# Mutating a nanobody against a YbaB/EbfC family protein

The target was a YbaB/EbfC family nucleoid-associated protein from a Saprospiraceae bacterium. The site was largely helical, with methionines, leucines and phenylalanines lying among polar and charged residues. The binder was a nanobody (VHH) of 112 residues.

Target sequence: MIDQLFGNLEEQQKQMKENLRKIPVTVQSADGAISIEMNAAREIRNVSISESALEENGVEYVEDILVTLLNEAMDKVQIEESNAMQTQMQQLLPGGLGGLSSLFK

Starting design: EVQLVESGGGLVQAGGSLRLSCVASGIPYGLFLMAWYRQPPGNERDWVATILNDETAYADSVKGRFTVSRDNAKNTLYLQMNSLEPEDTATYYCWDIWRNIWGQGTLVTVSS

A model of the two together, with the target as the first chain:
Amino acid sequence: MIDQLFGNLEEQQKQMKENLRKIPVTVQSADGAISIEMNAAREIRNVSISESALEENGVEYVEDILVTLLNEAMDKVQIEESNAMQTQMQQLLPGGLGGLSSLFK
Amino acid sequence: EVQLVESGGGLVQAGGSLRLSCVASGIPYGLFLMAWYRQPPGNERDWVATILNDETAYADSVKGRFTVSRDNAKNTLYLQMNSLEPEDTATYYCWDIWRNIWGQGTLVTVSS
């Protein structure tokens, strides 16, 4: 049944992950002194903390900002995952559920 | 790991309403292609409703009475069941079709 819906489900899941890897997700503090770079496949590429942010504000401030940025990044990733899935479903099922009606009795 | 847990079942009188929930955990991409099935006592599982993004489809026996919806912020699939009849008595299952994962079911009993 699943293969009838999508052909090769495993290949479609691999394609989804590859598409997500191409989508950058960058979050930064308001002044840009602290930043996280990753992709929508949840792969973190870089974390950057300026020396001035640490010296002027201390470790606890930097830690608090990182928590905020990580949560923001996860929210952005979820949005990009949803958008990518909608796009892939539109490509696989251009007629939507109408293309699947024979599989649901 | 991805898990689906249904809830909201119970005993209700004919003509009443229930709202079932199916909460997904461990879902990285949200709920996109989902279905509700039901298994009446002593019978096979029957299709109830399917949702793909915002498009919905329903079995003829439930059209106009049941509404499927989802809230991806909560990773939750819903089934609003109105004007319940005794023949709606069944264990209701949610199915994530894309991931091929079933929930454990929630029992709905409609008394006459």

Residues are numbered sequentially along each chain, not by an antibody convention. Of the nanobody's binding loops, CDR1 initially lay against the target around M16, E81 and M85, CDR2 around M89 and L97, and CDR3 reached from the N-terminal helix across to M85 and M89. All structures and binding changes here were predicted by a computational model, not observed in experiments.

## 1. P28->W and W98->F

The first variant combined P28->W in CDR1 with W98->F in CDR3, and the calculation showed no clear preference between it and the start. W28 rested against target R42 and E81, which proline had only grazed. The smaller F98 kept target Q12, Q13, M85 and M89, lost F6, L9 and L92, and added Q88 and a backbone hydrogen bond to Q13. Gains and losses may have cancelled. Neither mutation was kept.

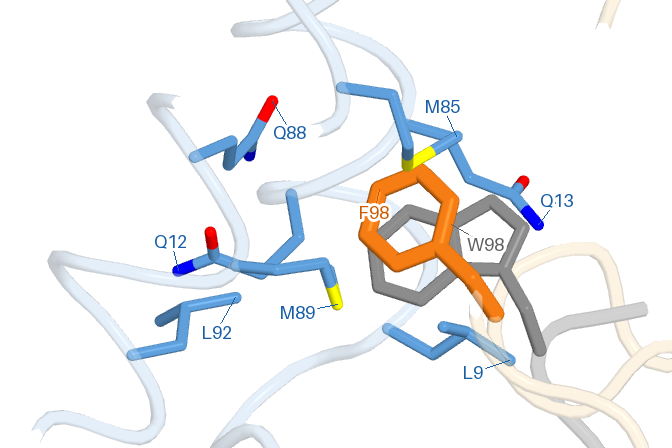
W98->F among target L9, Q12, Q13, M85, Q88, M89 and L92, with the old side chain in gray, the new one in orange and target residues in blue. Dashes in these pictures mark polar contacts in a single prediction; the text goes by what most predictions agree on, which may be fewer bonds.

## 2. F32->Y and N53->I

Together, F32->Y in CDR1 and N53->I in CDR2 were predicted to stabilize the complex. Y32 retained the contacts with target S82 and M85 and extended to E81. N53 had scarcely reached target Q86, whereas I53 lay against both Q86 and M85. A nonpolar side chain suits a methionine neighbor, and a hydroxyl suits a glutamate, so either mutation could have helped. This variant became the best design so far.

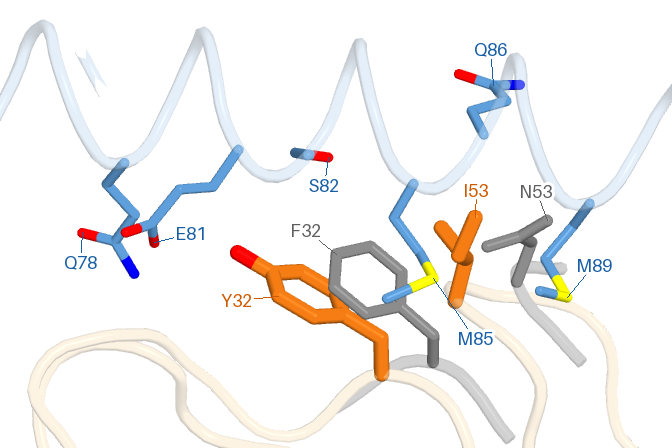
F32->Y and N53->I beside target Q78, E81, S82, M85, Q86 and M89.

## 3. A57->Q

With A57->Q in CDR2, the nanobody was about as likely to bind, by the model, as the best design so far. Glutamine made fuller contact with target L97 than alanine had, but a polar amide probably had little to gain beside a leucine. A57 stayed.

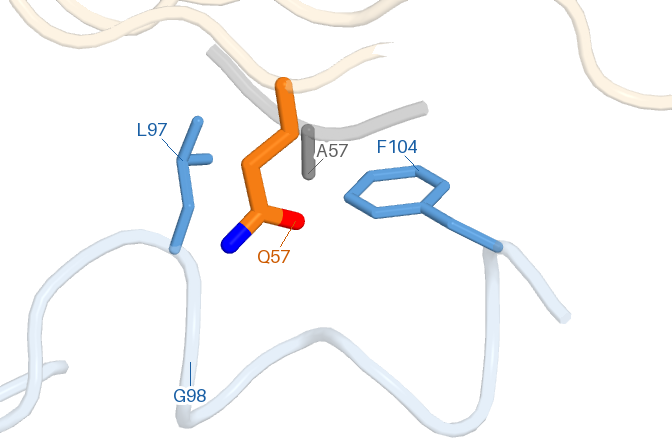
A57->Q near target L97, G98 and F104.

## 4. E55->P

The CDR2 mutation E55->P was disfavored by the calculation and was dropped. E55 had lain against target G96 and L97 and hydrogen-bonded to the L97 backbone. Proline only skimmed L97, and binder W98 also lost contact with target Q88. The short proline ring has no polar group to offer and restricts the backbone, which may have spoiled the loop's fit.

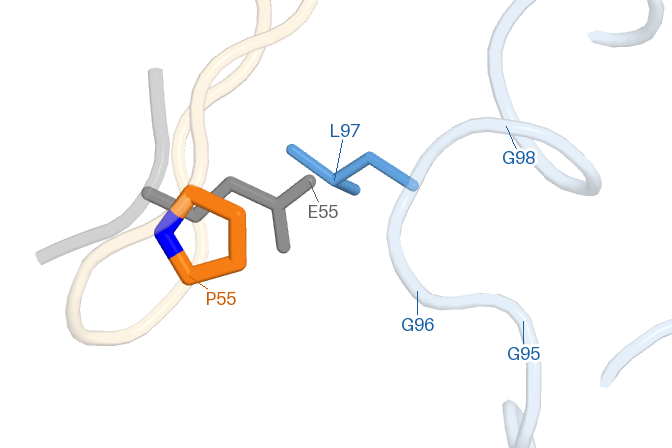
E55->P beside target G95, G96, L97 and G98.

## 5. Y29->F

Y29->F in CDR1 was favored by the calculation. In the best design so far, Y29 contacted only target E81, while F29 also reached M16, L20 and M85. Removing the hydroxyl plausibly let the ring settle among these nonpolar side chains without burying a polar group. Elsewhere, binder Y32 gained a hydrogen bond to the backbone of target Q78, and binder W98 gained target M16 while losing Q88. F29 was carried forward with Y32 and I53.

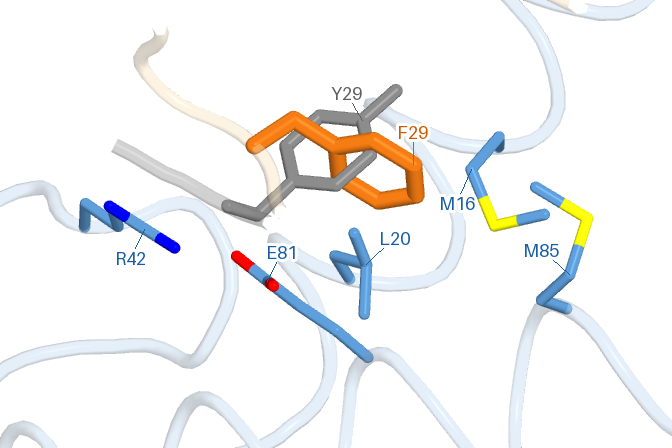
Y29->F among target M16, L20, R42, E81 and M85.

## 6. G30->Y and Y32->D

Pairing G30->Y with Y32->D in CDR1 was predicted to destabilize the complex. G30 had hydrogen-bonded through its backbone to target E81; Y30 bonded to R42 and E81 and touched Q78. Y32 had covered target E81, S82 and M85 and bonded to E81 and the Q78 backbone, but D32 found no lasting contact. The nanobody shifted, and its F29 left target M16 and L20.

Trading a ring for a negative charge near target E81 was a plausible cause, as was added bulk at binder position 30. Both mutations were discarded.

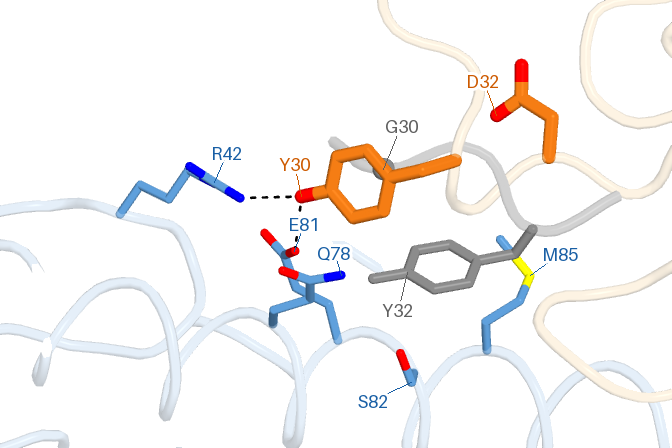
G30->Y and Y32->D near target R42, Q78, E81, S82 and M85.

## 7. Y32->F and L33->F

A variant carrying Y32->F and L33->F in CDR1 was less likely to bind, by the model, and was set aside. F32 still lay against target E81, S82 and M85, but without the hydroxyl it lost the hydrogen bonds to E81 and the Q78 backbone. L33 had touched only target F6, while F33 added L93, L97 and F104. Among other changes, binder Y37 and W95 lost their contacts with target L103. This variant alone could not separate the two mutations.

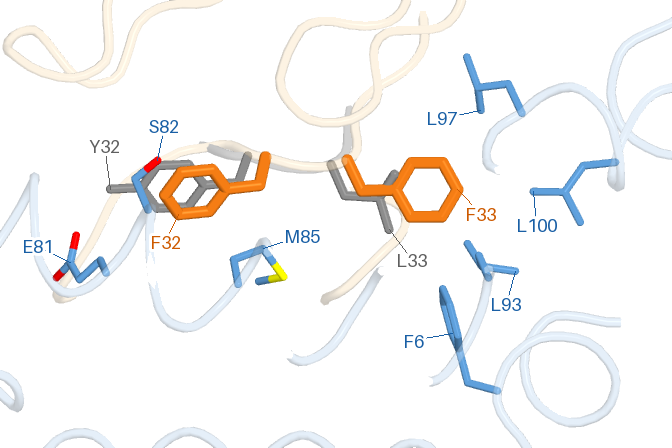
Y32->F and L33->F with target F6, E81, S82, M85, L93, L97 and L100.

## 8. L33->F

On its own, L33->F left predicted stability about unchanged, so L33 remained. The ring kept target F6 and added M89, L93 and F104, but binder Y37 and W95 again parted from target L103, perhaps offsetting the gain. The comparison pointed to Y32->F as the costly mutation in variant 7, and so to the value of the tyrosine hydroxyl.

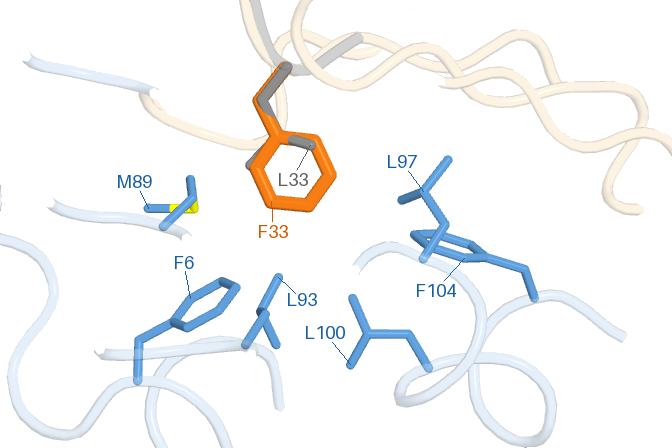
L33->F among target F6, M89, L93, L97, L100 and F104.

## 9. E55->L

The calculation disfavored E55->L, and glutamate was retained. Leucine maintained contact with target L97 but could not reproduce the hydrogen bond to its backbone. Other contacts rearranged: binder L52 gained target L100, for example, while binder T50 lost target L97. As with proline, a nonpolar replacement fared worse, suggesting that this spot suited a polar side chain despite the neighboring leucine.

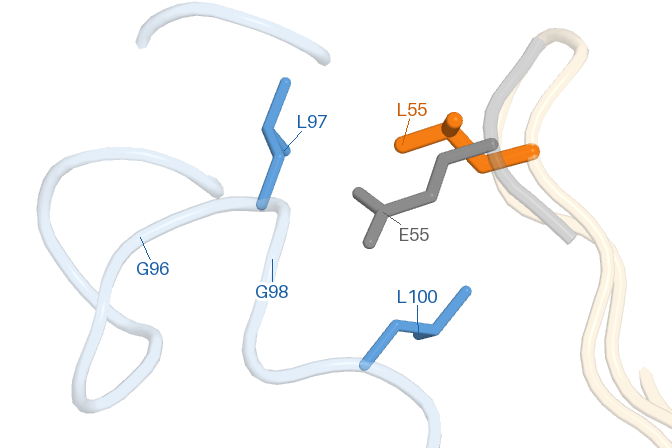
E55->L beside target G96, L97, G98 and L100.

## 10. A57->E

A57->E was neither favored nor disfavored by the calculation and was not adopted. Like glutamine, glutamate reached target L97 better than alanine did, though a leucine offers its charge no partner. Hydrogen bonds from binder P28 to target R42 and from binder Y37 to target L103 disappeared without an evident net cost.

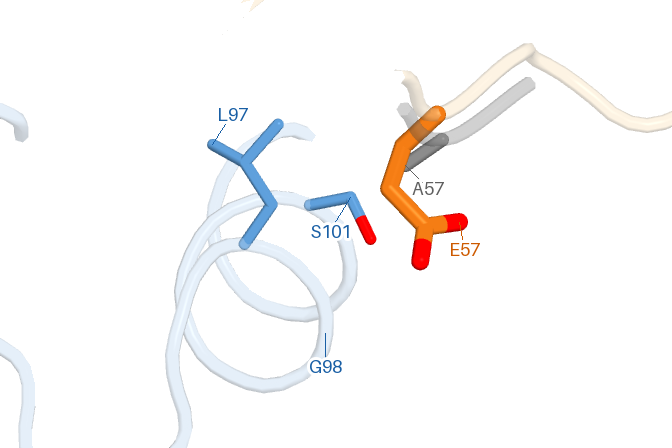
A57->E near target L97, G98 and S101.

## 11. G30->S and T56->D

G30->S in CDR1 and T56->D in CDR2 were together predicted to destabilize the complex greatly. S30 lost the glycine's backbone hydrogen bond to target E81 and merely brushed M85, while binder Y32 lost its bonds to target Q78 and E81. Binder position 56 had only marginal contact with target L97 before and after.

Glycine allows backbone shapes that are difficult for other residues, so serine may have distorted CDR1, although a penalty from the new charge on D56 could not be excluded. Neither mutation was kept.

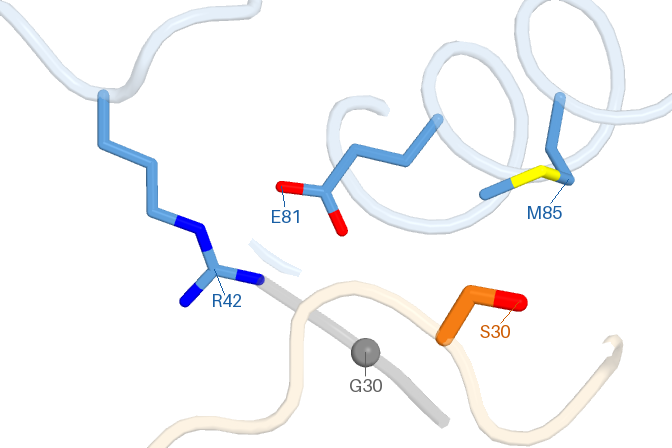
G30->S beside target R42, E81 and M85.

## 12. W98->S

W98->S in CDR3 made the nanobody far less likely to bind, by the model. Tryptophan had bridged target L9, Q12, Q13 and M16 on one helix and M85 and M89 on another, with a backbone hydrogen bond to Q13. With serine, the model could not place the nanobody reliably. The broad ring probably served as an anchor that a small polar side chain could not replace, and W98 stayed.

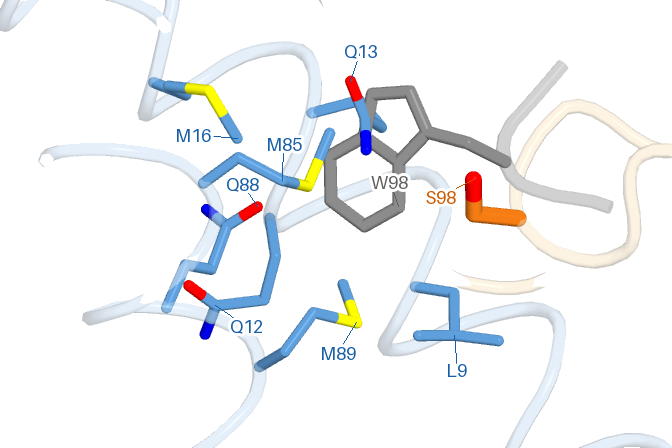
W98->S among target L9, Q12, Q13, M16, M85, Q88 and M89.

## 13. T56->V

Predicted binding hardly moved with T56->V, which was not carried forward. Threonine and the similarly shaped valine both sat at the fringe of target L97. Binder E55 lost its hydrogen bond to the L97 backbone here too, so that bond alone seemed insufficient to explain the results at position 55.

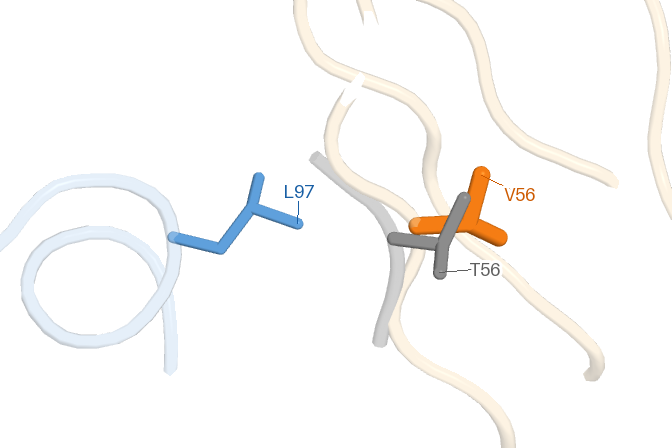
T56->V near target L97.

## 14. L52->F

L52->F in CDR2 was strongly disfavored by the calculation and was rejected. Phenylalanine kept the leucine's contacts with target M89 and L97 and added G96. Meanwhile, binder I53 lost target M85, and binder P28 lost its bond to target R42. The larger, more rigid side chain may have crowded the interface, but the contacts did not explain so large a penalty.

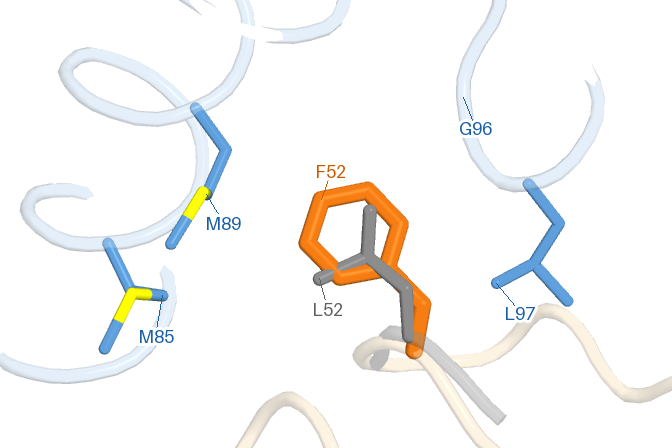
L52->F among target M85, M89, G96 and L97.

## 15. F29->G

The model predicted that F29->G would destabilize the complex. F29 had nestled against target M16, L20, E81 and M85, whereas glycine made only glancing contact with R42 and E81. Binder Y32 also lost its bond to target Q78, and binder W98 lost target M16, reversing gains from variant 5. The ring apparently both filled a nonpolar patch and supported its neighbors. F29 was retained.

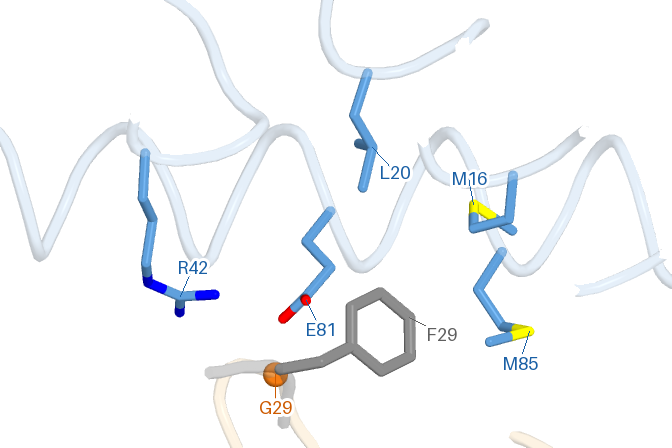
F29->G among target M16, L20, R42, E81 and M85.

## 16. A57->F

A57->F was predicted to leave the complex about as stable as before. Where alanine had grazed target L97, the ring lay against L100 and S101, but binder T50 lost its contact with target L97 and binder E55 its hydrogen bond there. Amide, acidic and aromatic side chains had now all added contact at this position without predicted benefit, and alanine remained.

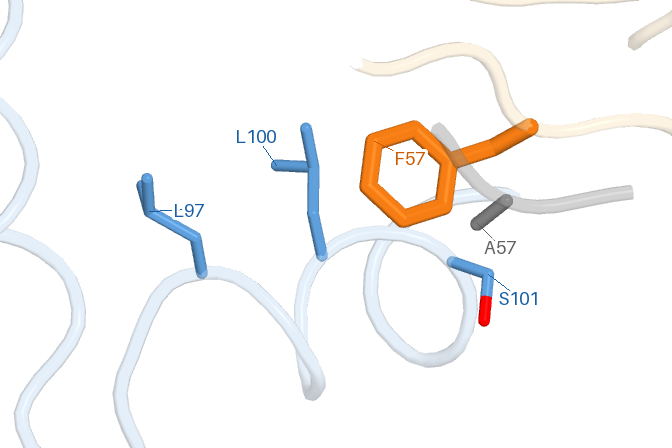
A57->F near target L97, L100 and S101.

## 17. P28->K

With P28->K in CDR1, the nanobody was more likely to bind, by the model. P28 had made a backbone hydrogen bond to target R42, while K28 only lightly touched R42 and E81, so the contacts did not account for the gain. Lysine might have been attracted to target E81, although the positive R42 was also close, or removing proline might have relaxed the loop. This variant became the best design so far.

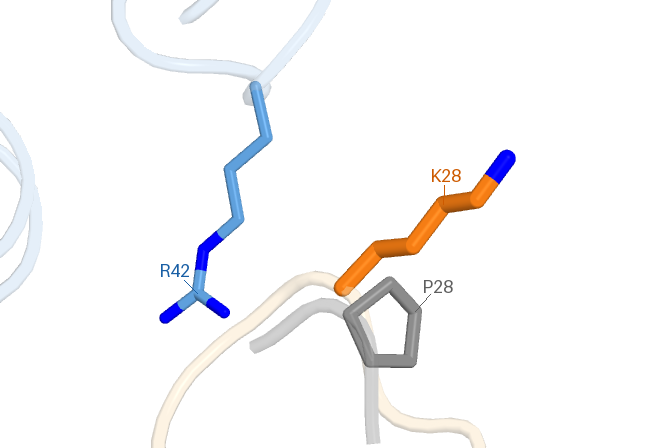
P28->K beside target R42.

## 18. L33->F and T50->I

Combining L33->F in CDR1 with T50->I in CDR2 was heavily disfavored by the calculation. Binder position 33 exchanged target F6 for M85 and M89, and position 50 kept target F104 but lost L97. Binder W98, E55 and Y37 lost contacts with target M89, G96 and L103, respectively.

Because L33->F alone had been neutral before K28 was introduced, T50->I or crowding between the two enlarged side chains was the likelier cause. Neither mutation was kept.

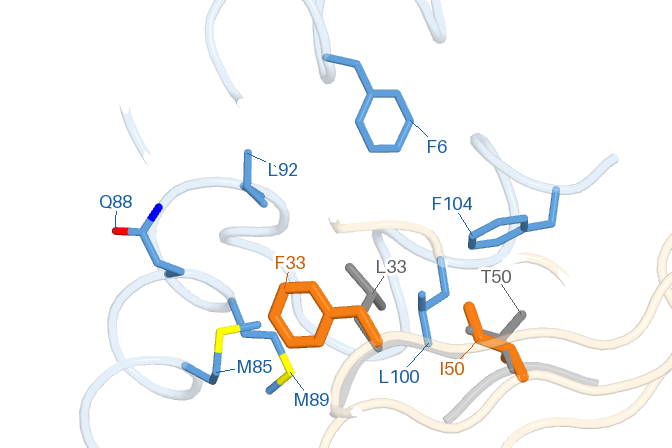
L33->F and T50->I with target F6, M85, Q88, M89, L92, L100 and F104.

## The final design and what the target wants

The best design overall came from variant 17 and carried P28->K, Y29->F, F32->Y and N53->I. The calculation strongly favored it over the start and modelled its interface with confidence.

Final design: EVQLVESGGGLVQAGGSLRLSCVASGIKFGLYLMAWYRQPPGNERDWVATILIDETAYADSVKGRFTVSRDNAKNTLYLQMNSLEPEDTATYYCWDIWRNIWGQGTLVTVSS

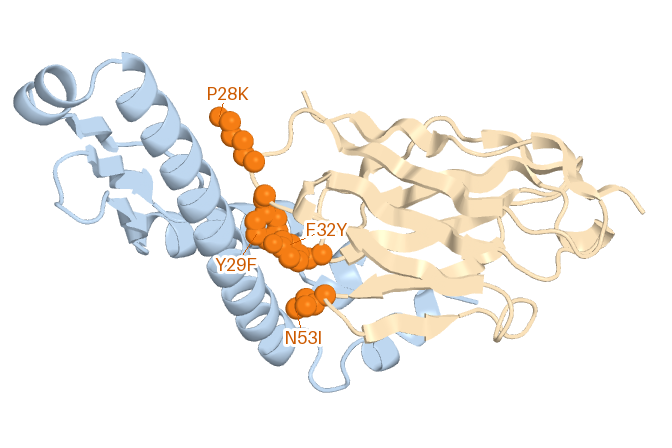
The whole final complex, with the target in pale blue, the binder in pale orange and the side chains that differ from the start as orange spheres.

The predictions favored a binder that surrounded target M85 with aromatic and aliphatic side chains. They supported a large aromatic at binder position 98 to bridge the helices, and phenylalanine at 29 against target M16 and L20. Position 32 instead preferred tyrosine, whose hydroxyl could bond to target E81. Removing a hydroxyl thus helped beside nonpolar residues and appeared to hurt where it had a partner. Lysine was preferred to proline at 28, for unclear reasons.

In CDR2, the predictions favored leucine at 52 against target M89 and L97, and glutamate at 55 beside the target backbone. Binder I53 suited its place against target M85, though it was never tested alone. Keeping binder G30 and T50 was the safer choice, on the evidence of paired mutations only.

By the model, the changes to avoid were small residues at binder positions 29 and 98, phenylalanine at 52, proline or leucine at 55, and enlarging 33 and 50 together. Extra contact from position 33 or 57 alone brought no predicted gain.